# A nanobody against a Chitinophagia cytochrome c

The nanobody covered a surface of Chitinophagia cytochrome c made mostly of loops. A glycine-rich stretch flanked by aspartates ran through the middle, with prolines and aromatic side chains around it and helices and strands at the edges.

Target sequence: MQKAPFKLLSLFLTAFLFCSIQSNAQNMQKGKKIYETRCLACHQADGGGVPNMNAPLDGASNVVGNDIARLVRVIRNGYNERVALDGFYYSNAMTASPDLKDNELADLLTYIRNSWSNKASAINVAQVQAAKKKK

Starting nanobody: DVQLVESGGGVVQPGGSLRLSCVASGYTSGIRNAGWYRQAPGKEREKVAHIYSSGNIIYADSAKGRFTISRDESKNTVYLQMNSLRPEDTAAYYCRAYDILLNREYWGQGTLVTVSS

Every structure and every effect on binding described here came from a model's prediction of the interface, and none was measured. Residues are numbered sequentially along each chain, without an antibody numbering scheme. Mutations were always in the nanobody, and each design was compared with its parent, the best design up to that point.

## CDR2 and the edges of the site

Design 1 combined Tyr52Lys, Asn56Ser and Tyr98Phe. In CDR2, Tyr52 had lain against the target's Asp46, Gly48 and Asp58, hydrogen bonding to Asp58, while Asn56 had bonded to the backbone of target Gly48 and rested on Val50 and Pro51. Tyr98, in CDR3, had leaned on target Trp116. The design ranked far worse, and the model could not place it reliably. Lysine might have complemented the aspartates in charge, but it lacked the flat ring that had covered them.

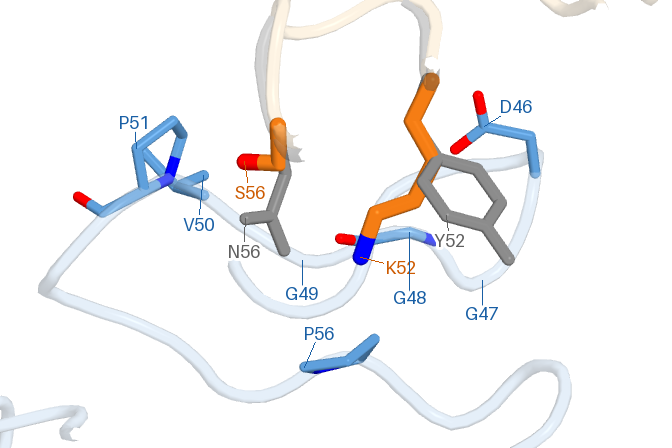
Tyr52Lys and Asn56Ser laid onto the parent's pose near target Asp46, Gly48, Val50 and Pro51, with old side chains gray, new ones orange and target residues blue. Each close-up shows one of several predicted models, with close polar atoms joined by dashes; a bond that most other predictions lack is treated as absent in the text.

Design 2 carried Ile58Thr in CDR2 and Asn103Gln in CDR3. Ile58 had sat against target Pro56, and Asn103 had made no lasting contact. The pair was predicted to stabilize the complex, and this design became the parent. Thr58 still met Pro56, while Gln103 just reached the target's Lys32 and Tyr111. A more polar residue at the rim or a longer reach toward the helices may have helped, but the two were not tested apart.

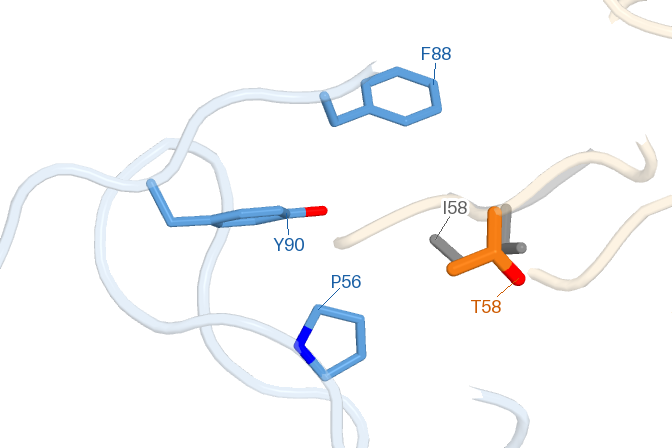
Ile58Thr beside target Pro56, Phe88 and Tyr90.

In design 3, Ser54Tyr came with Tyr98Asn. Ser54 had hydrogen bonded to the backbone of target Gly49, and Tyr98 had rested on Trp116. By the model, this nanobody was far less likely to bind, and no dependable pose emerged. A tyrosine may have been too large to sit so near the target's backbone, and asparagine offered Trp116 little surface.

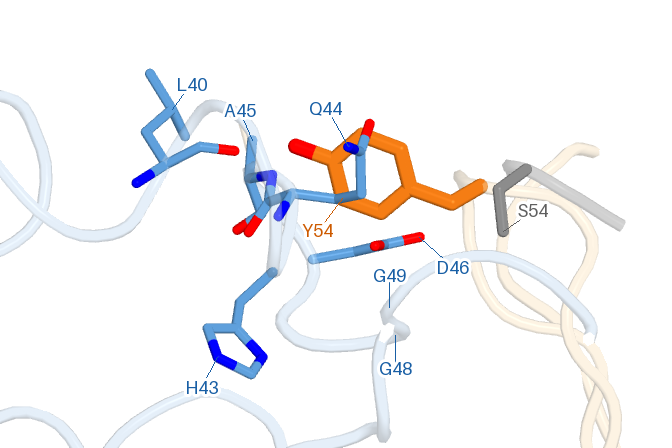
Ser54Tyr laid onto the parent's pose near target Gln44, Asp46, Gly48 and Gly49.

Design 4 reverted two positions with Thr58Ile and Gln103Asn and added Tyr98Phe. The outgoing residues had touched target Pro56, the Lys32 and Tyr111 pair, and Trp116, respectively. It ranked worse. Ile58 kept Pro56, but neither Phe98 nor Asn103 held a steady contact, and a new salt bridge from nanobody Lys47 to target Asp58 did not compensate. Because Phe98 still allowed a pose here, the much larger loss in design 1 probably involved its CDR2 mutations.

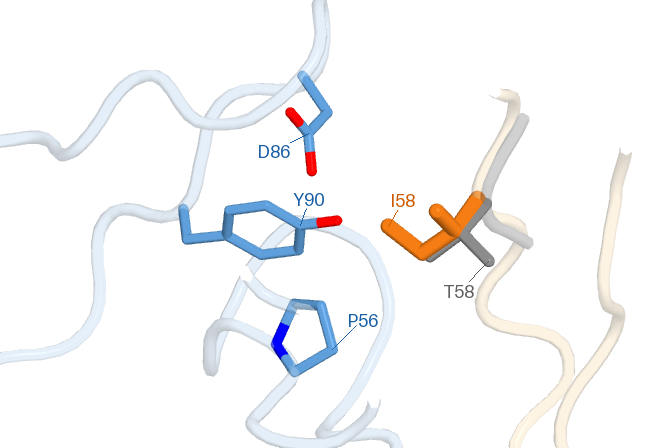
Thr58Ile beside target Pro56, Asp86 and Tyr90.

## Around the target's aspartates

Design 5 brought together Ser53Gly, Ile57Ala and Tyr98Ser. Ser53 in CDR2 had hydrogen bonded to target Asp46 through both backbone and side chain, Ile57 had grazed target Phe88, and Tyr98 had covered Trp116. The set was predicted to destabilize the complex severely, leaving its geometry uncertain. Glycine removed a hydroxyl suited to a carboxylate and may have loosened the loop, though the other two truncations could also have mattered.

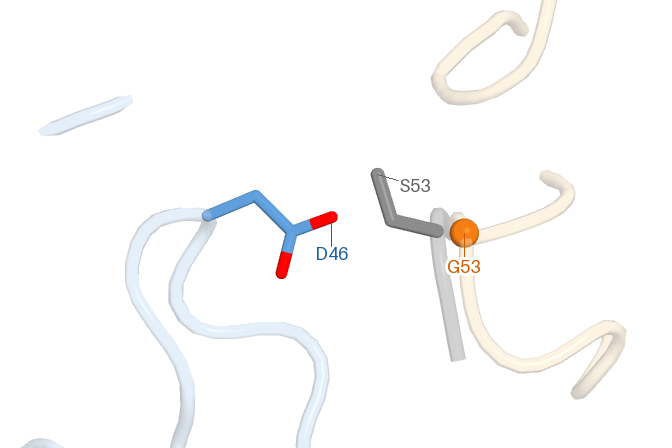
Ser53Gly laid onto the parent's pose next to target Asp46.

Tyr52Leu and Tyr98Ala made up design 6, replacing the rings that had lain over the target's Asp46, Gly48 and Asp58 and against Trp116. It ranked far below the parent and had no trustworthy pose. Leucine could not have supplied the hydrogen bonding to Asp58, and alanine was probably too short to reach Trp116.

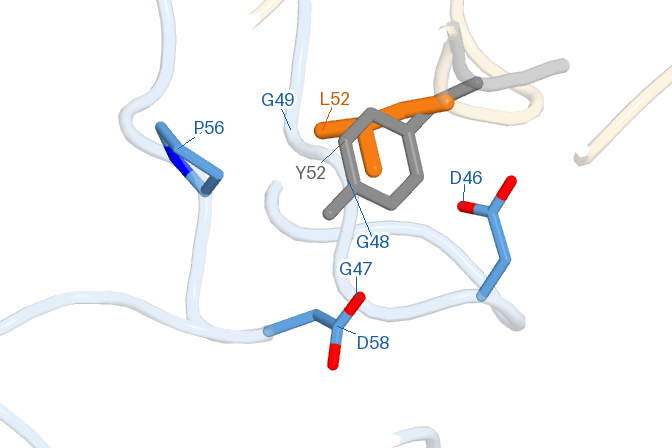
Tyr52Leu laid onto the parent's pose near target Asp46, Gly48 and Asp58.

Design 7 paired Tyr52Ser with Ile57Phe. Tyr52 had spanned the two target aspartates, whereas Ile57 had only brushed Phe88. The model found binding much less likely and settled on no clear arrangement. Serine kept a hydroxyl but lost the ring that had carried it out to Asp58, so reach and shape may have mattered as much as polarity. The effect of Phe57 could not be separated.

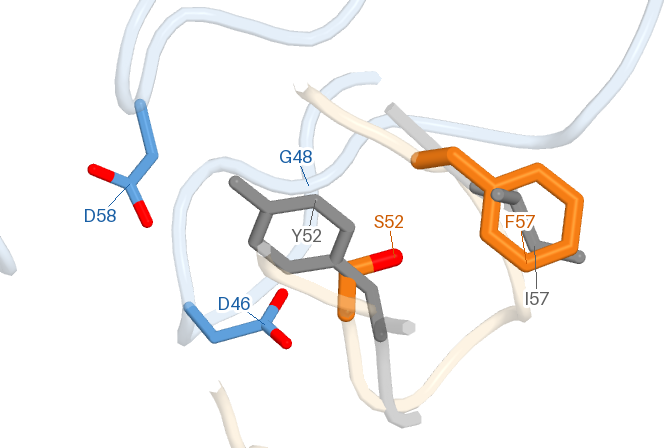
Tyr52Ser and Ile57Phe with target Asp46, Gly48 and Asp58.

Design 8 introduced Asn33Tyr, Ile100Phe and Gln103Met. Asn33 in CDR1 had hydrogen bonded to target Asp46, Ile100 in CDR3 had pressed against Ala45 and Asp46, and Gln103 had skimmed Lys32 and Tyr111. Strong destabilization of the complex was predicted, with no reliable placement. Two new aromatic rings may have crowded the space around Asp46.

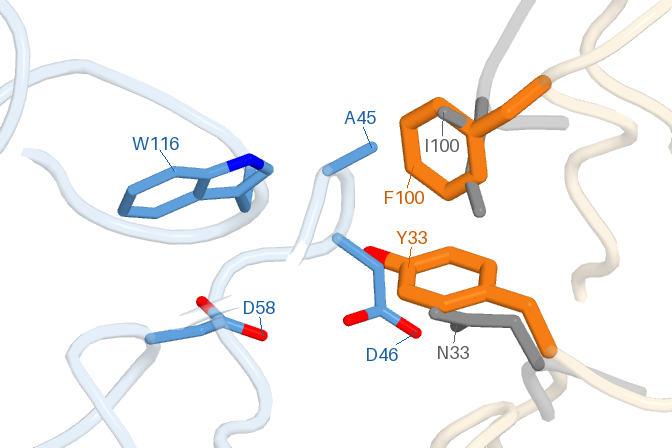
Ile100Phe and Asn33Tyr with target Ala45, Asp46, Asp58 and Trp116.

## The CDR2 tip and the glycine-rich loop

Design 9 tested Ser54Leu with Asn56Phe. The original side chains had hydrogen bonded to the backbone of target Gly49 and Gly48, respectively, and Asn56 had also touched Val50 and Pro51. The ranking fell sharply, and the model gave no convincing pose. Glycines leave backbone accessible to small polar partners, and neither hydrophobic replacement could have bonded to it through its side chain.

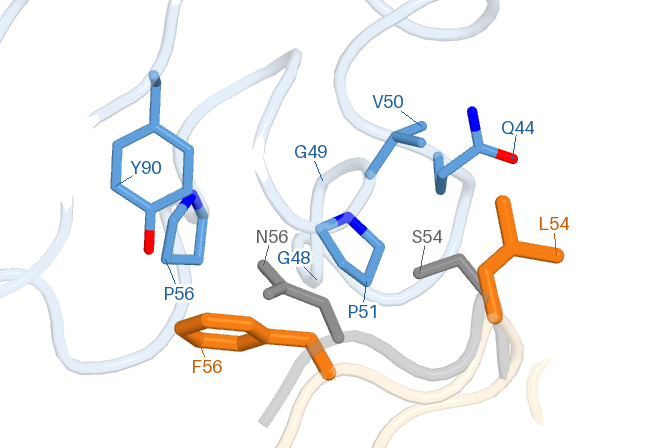
Asn56Phe and Ser54Leu with target Gly48, Gly49, Val50 and Pro51.

Design 10 exchanged both interface tyrosines through Tyr52Asn and Tyr98Ile. The first had covered target Asp46, Gly48 and Asp58, and the second had met Trp116. Binding became far less likely by the model, which could not locate the nanobody with confidence. Asparagine could donate hydrogen bonds but was probably too short to span the same patch, and isoleucine lacked an aromatic face.

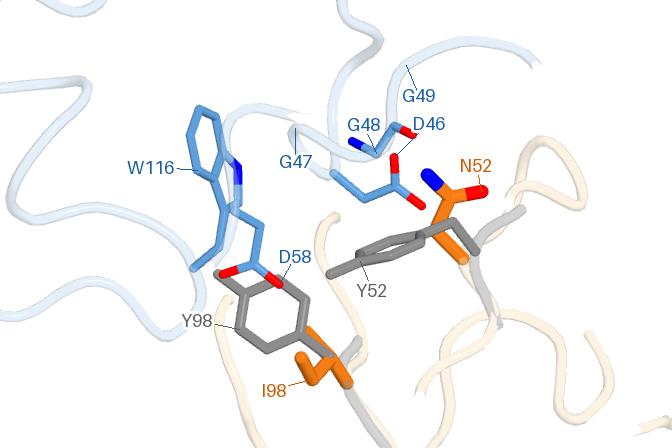
Tyr52Asn and Tyr98Ile laid onto the parent's pose near target Asp46, Gly48, Asp58 and Trp116.

Asn33Asp, Asn56Leu and Ile57Ala formed design 11. Asn33 had bonded to target Asp46, Asn56 had held the Gly48 backbone, and Ile57 had lightly touched Phe88. The mutations were predicted to destabilize the complex greatly, and the pose was unresolved. Asp33 would have faced a like charge in Asp46, while Leu56 kept roughly the size of asparagine without its amide.

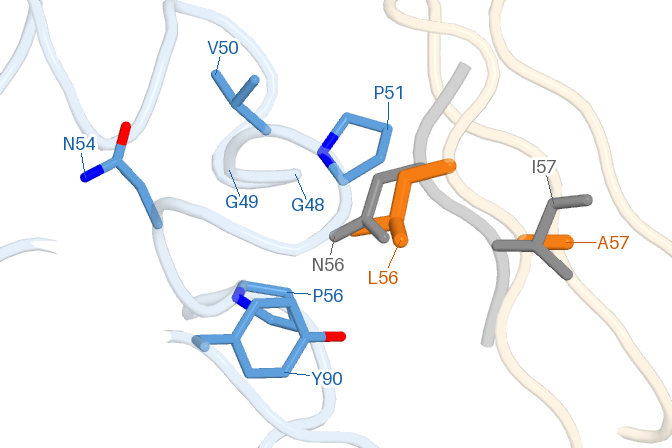
Asn56Leu and Ile57Ala laid onto the parent's pose near target Gly48, Val50, Pro51 and Tyr90.

Design 12 used Asn56Leu again, now with Ile100Arg. Asn56 had lain along target Gly48, Val50 and Pro51, and Ile100 against Ala45 and Asp46. This design ranked much worse and yielded no firm pose. Any attraction between arginine and Asp46 apparently failed to offset the missing amide or the loss of a compact side chain at position 100.

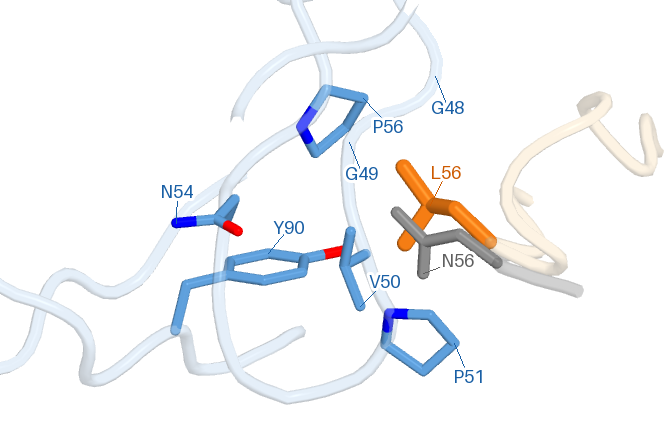
Asn56Leu laid onto the parent's pose near target Gly48, Val50 and Pro51.

In design 13, Asn56Tyr accompanied Arg96Phe. Asn56 had bonded to the target's Gly48 backbone, and Arg96 in CDR3 had made glancing contact with Trp116 and Ser117. The model judged it far less likely to bind and left its orientation in doubt. Tyrosine's hydroxyl probably lay too far out to replace the amide, and Phe96 removed a charged, flexible neighbour of Trp116.

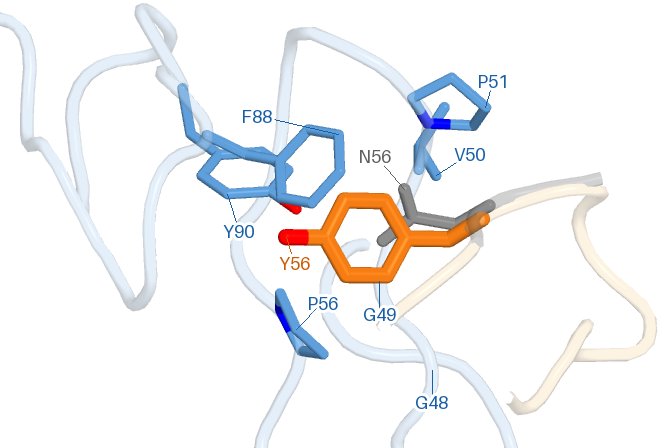
Asn56Tyr laid onto the parent's pose near target Gly48, Val50, Pro51 and Phe88.

Design 14 made the modest changes Ser54Thr and Asn56Val, at the residues that had bonded to the backbone of target Gly49 and Gly48. A large destabilization of the complex was predicted, and no pose was well supported. Threonine kept a hydroxyl, but valine had no polar group, and two branched side chains may have strained the tight turn.

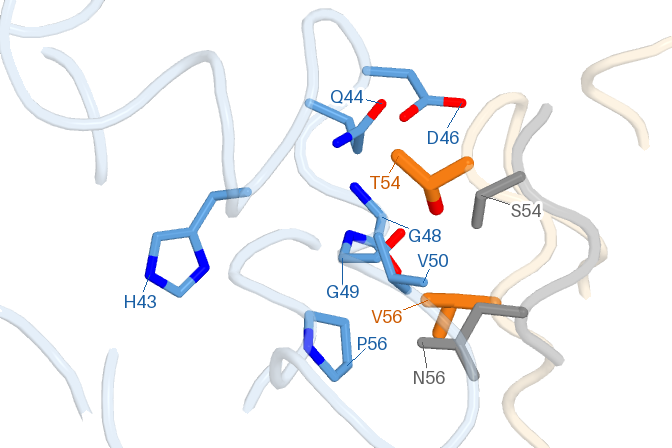
Asn56Val and Ser54Thr laid onto the parent's pose near target Gly48, Gly49 and Val50.

Design 15 combined Ser54Gly, Gly55Leu and Tyr98Leu. Ser54 had bonded to target Gly49, Gly55 had sat just within reach of Pro51, and Tyr98 had lain on Trp116. It ranked far worse, without a credible pose. Besides losing the serine hydroxyl and the tyrosine ring, it gave up the glycine at position 55, which may have allowed the CDR2 turn its shape.

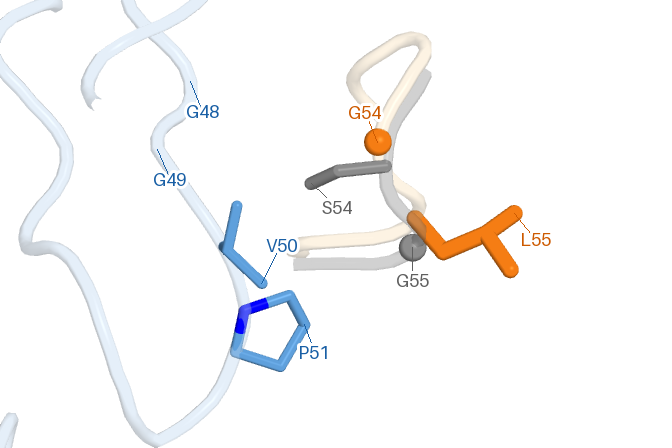
Ser54Gly and Gly55Leu with target Gly48, Gly49, Val50 and Pro51.

## CDR1 and its neighbours at Asp46

Design 16 carried Asn33Tyr, Tyr52Lys and Arg96Leu. Asn33 and Tyr52 had both touched target Asp46, Tyr52 had also bonded to Asp58, and Arg96 had grazed Trp116 and Ser117. By the model, binding was much less likely, and the nanobody had no settled position. Extra bulk at position 33 and the missing ring at position 52 were both plausible causes, as in earlier designs.

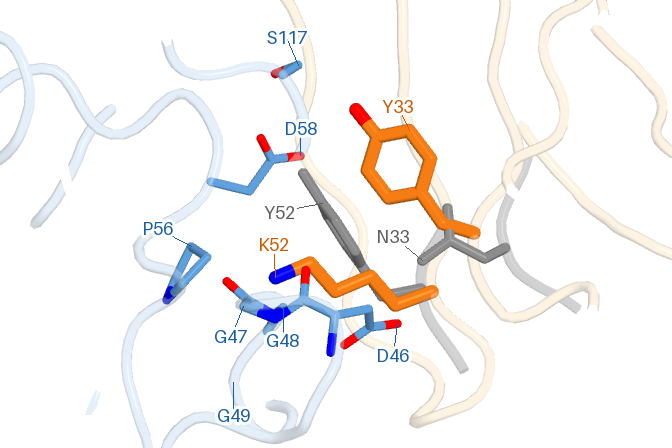
Tyr52Lys and Asn33Tyr laid onto the parent's pose near target Asp46, Gly48, Asp58 and Ser117.

Design 17 paired Asn33Thr with Leu102Ser. Asn33 had touched and hydrogen bonded to target Asp46, while Leu102 in CDR3 had had no consistent partner. The mutations were predicted to stabilize the complex, and both were carried forward. Thr33 kept the same contacts with Asp46, and Ser102 stayed clear of the target. Nanobody Tyr98 gained contact with Asp46, while Tyr52 lost its bond to the Asp58 backbone. A small, neutral donor seemed to suit position 33, unlike tyrosine or aspartate, although Ser102 may have contributed.

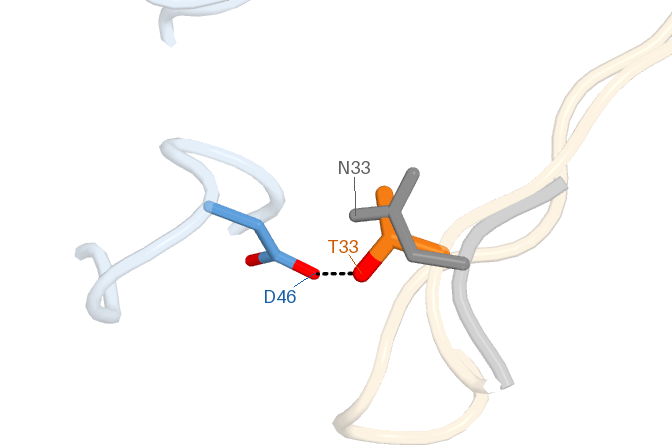
Asn33Thr next to target Asp46.

Design 18 introduced Ser29Phe and Gly30Leu in CDR1, along with Ile100Val. Ser29 and Gly30 had made no regular contact, and Ile100 had rested on target Ala45 and Asp46. It ranked better than its parent and was kept. Val100 held the same partners, and Phe29 and Leu30 found none. Nanobody His50 gained a hydrogen bond to target Asp58 and Arg96 gained one to the Trp116 backbone, while Tyr98 left Asp46. The smaller valine or a reshaped CDR1 may have let the nanobody settle differently, but the contacts did not single out a cause.

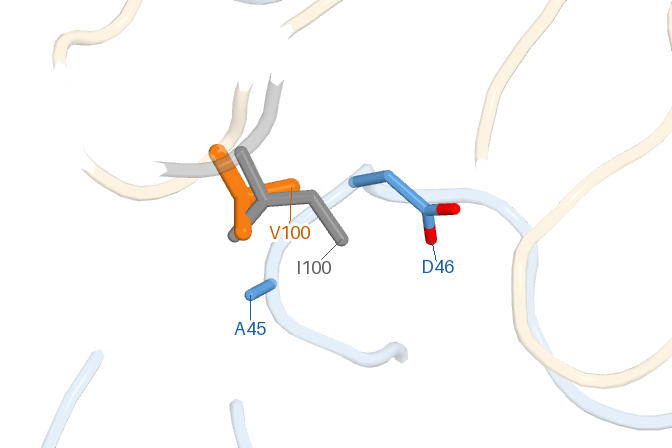
Ile100Val beside target Ala45 and Asp46.

## The interface as a whole

Design 18 was the best overall and ranked far better than the start, with moderate confidence in its predicted interface. It carried Ser29Phe, Gly30Leu, Asn33Thr, Ile58Thr, Ile100Val, Leu102Ser and Asn103Gln.

Final nanobody: DVQLVESGGGVVQPGGSLRLSCVASGYTFLIRTAGWYRQAPGKEREKVAHIYSSGNITYADSAKGRFTISRDESKNTVYLQMNSLRPEDTAAYYCRAYDVLSQREYWGQGTLVTVSS

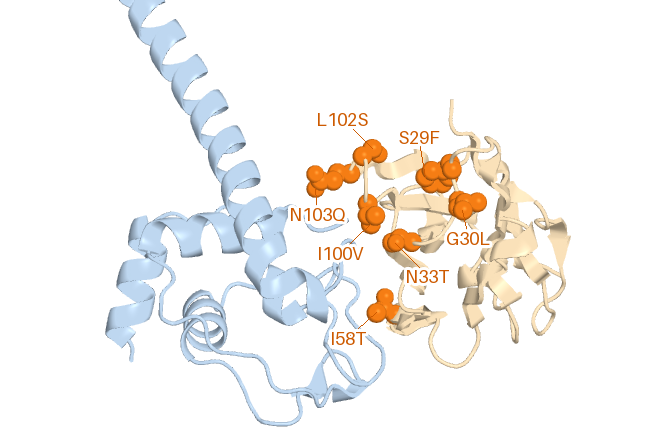
The final complex, with the target pale blue, the nanobody pale orange and side chains that differ from the start as orange spheres.

The predictions favored small, neutral hydrogen bond donors around the target's Asp46, supplied by nanobody Thr33 and Ser53, with a compact aliphatic residue such as Val100 against Ala45 and Asp46. They favored Tyr52 lying across target Asp46, Gly48 and Asp58, with His50 also bonding to Asp58. The target's glycine-rich loop was best matched by short polar side chains, Ser54 and Asn56, that met its backbone while resting on Val50 and Pro51. At the edges, nanobody Tyr98 and Arg96 engaged target Trp116, Gln103 hydrogen bonded to Lys32, and framework Lys64 reached the Asp86 backbone.

The predictions disfavored designs that replaced Tyr52 or Tyr98, altered the tip of CDR2 at positions 53 to 56, put bulky residues at positions 33 or 100, or set a negative charge against Asp46. Every design changed several residues at once, so these preferences are inferences from combinations. Overall, the model favored an intact CDR2 core with conservative changes to the contacts around it.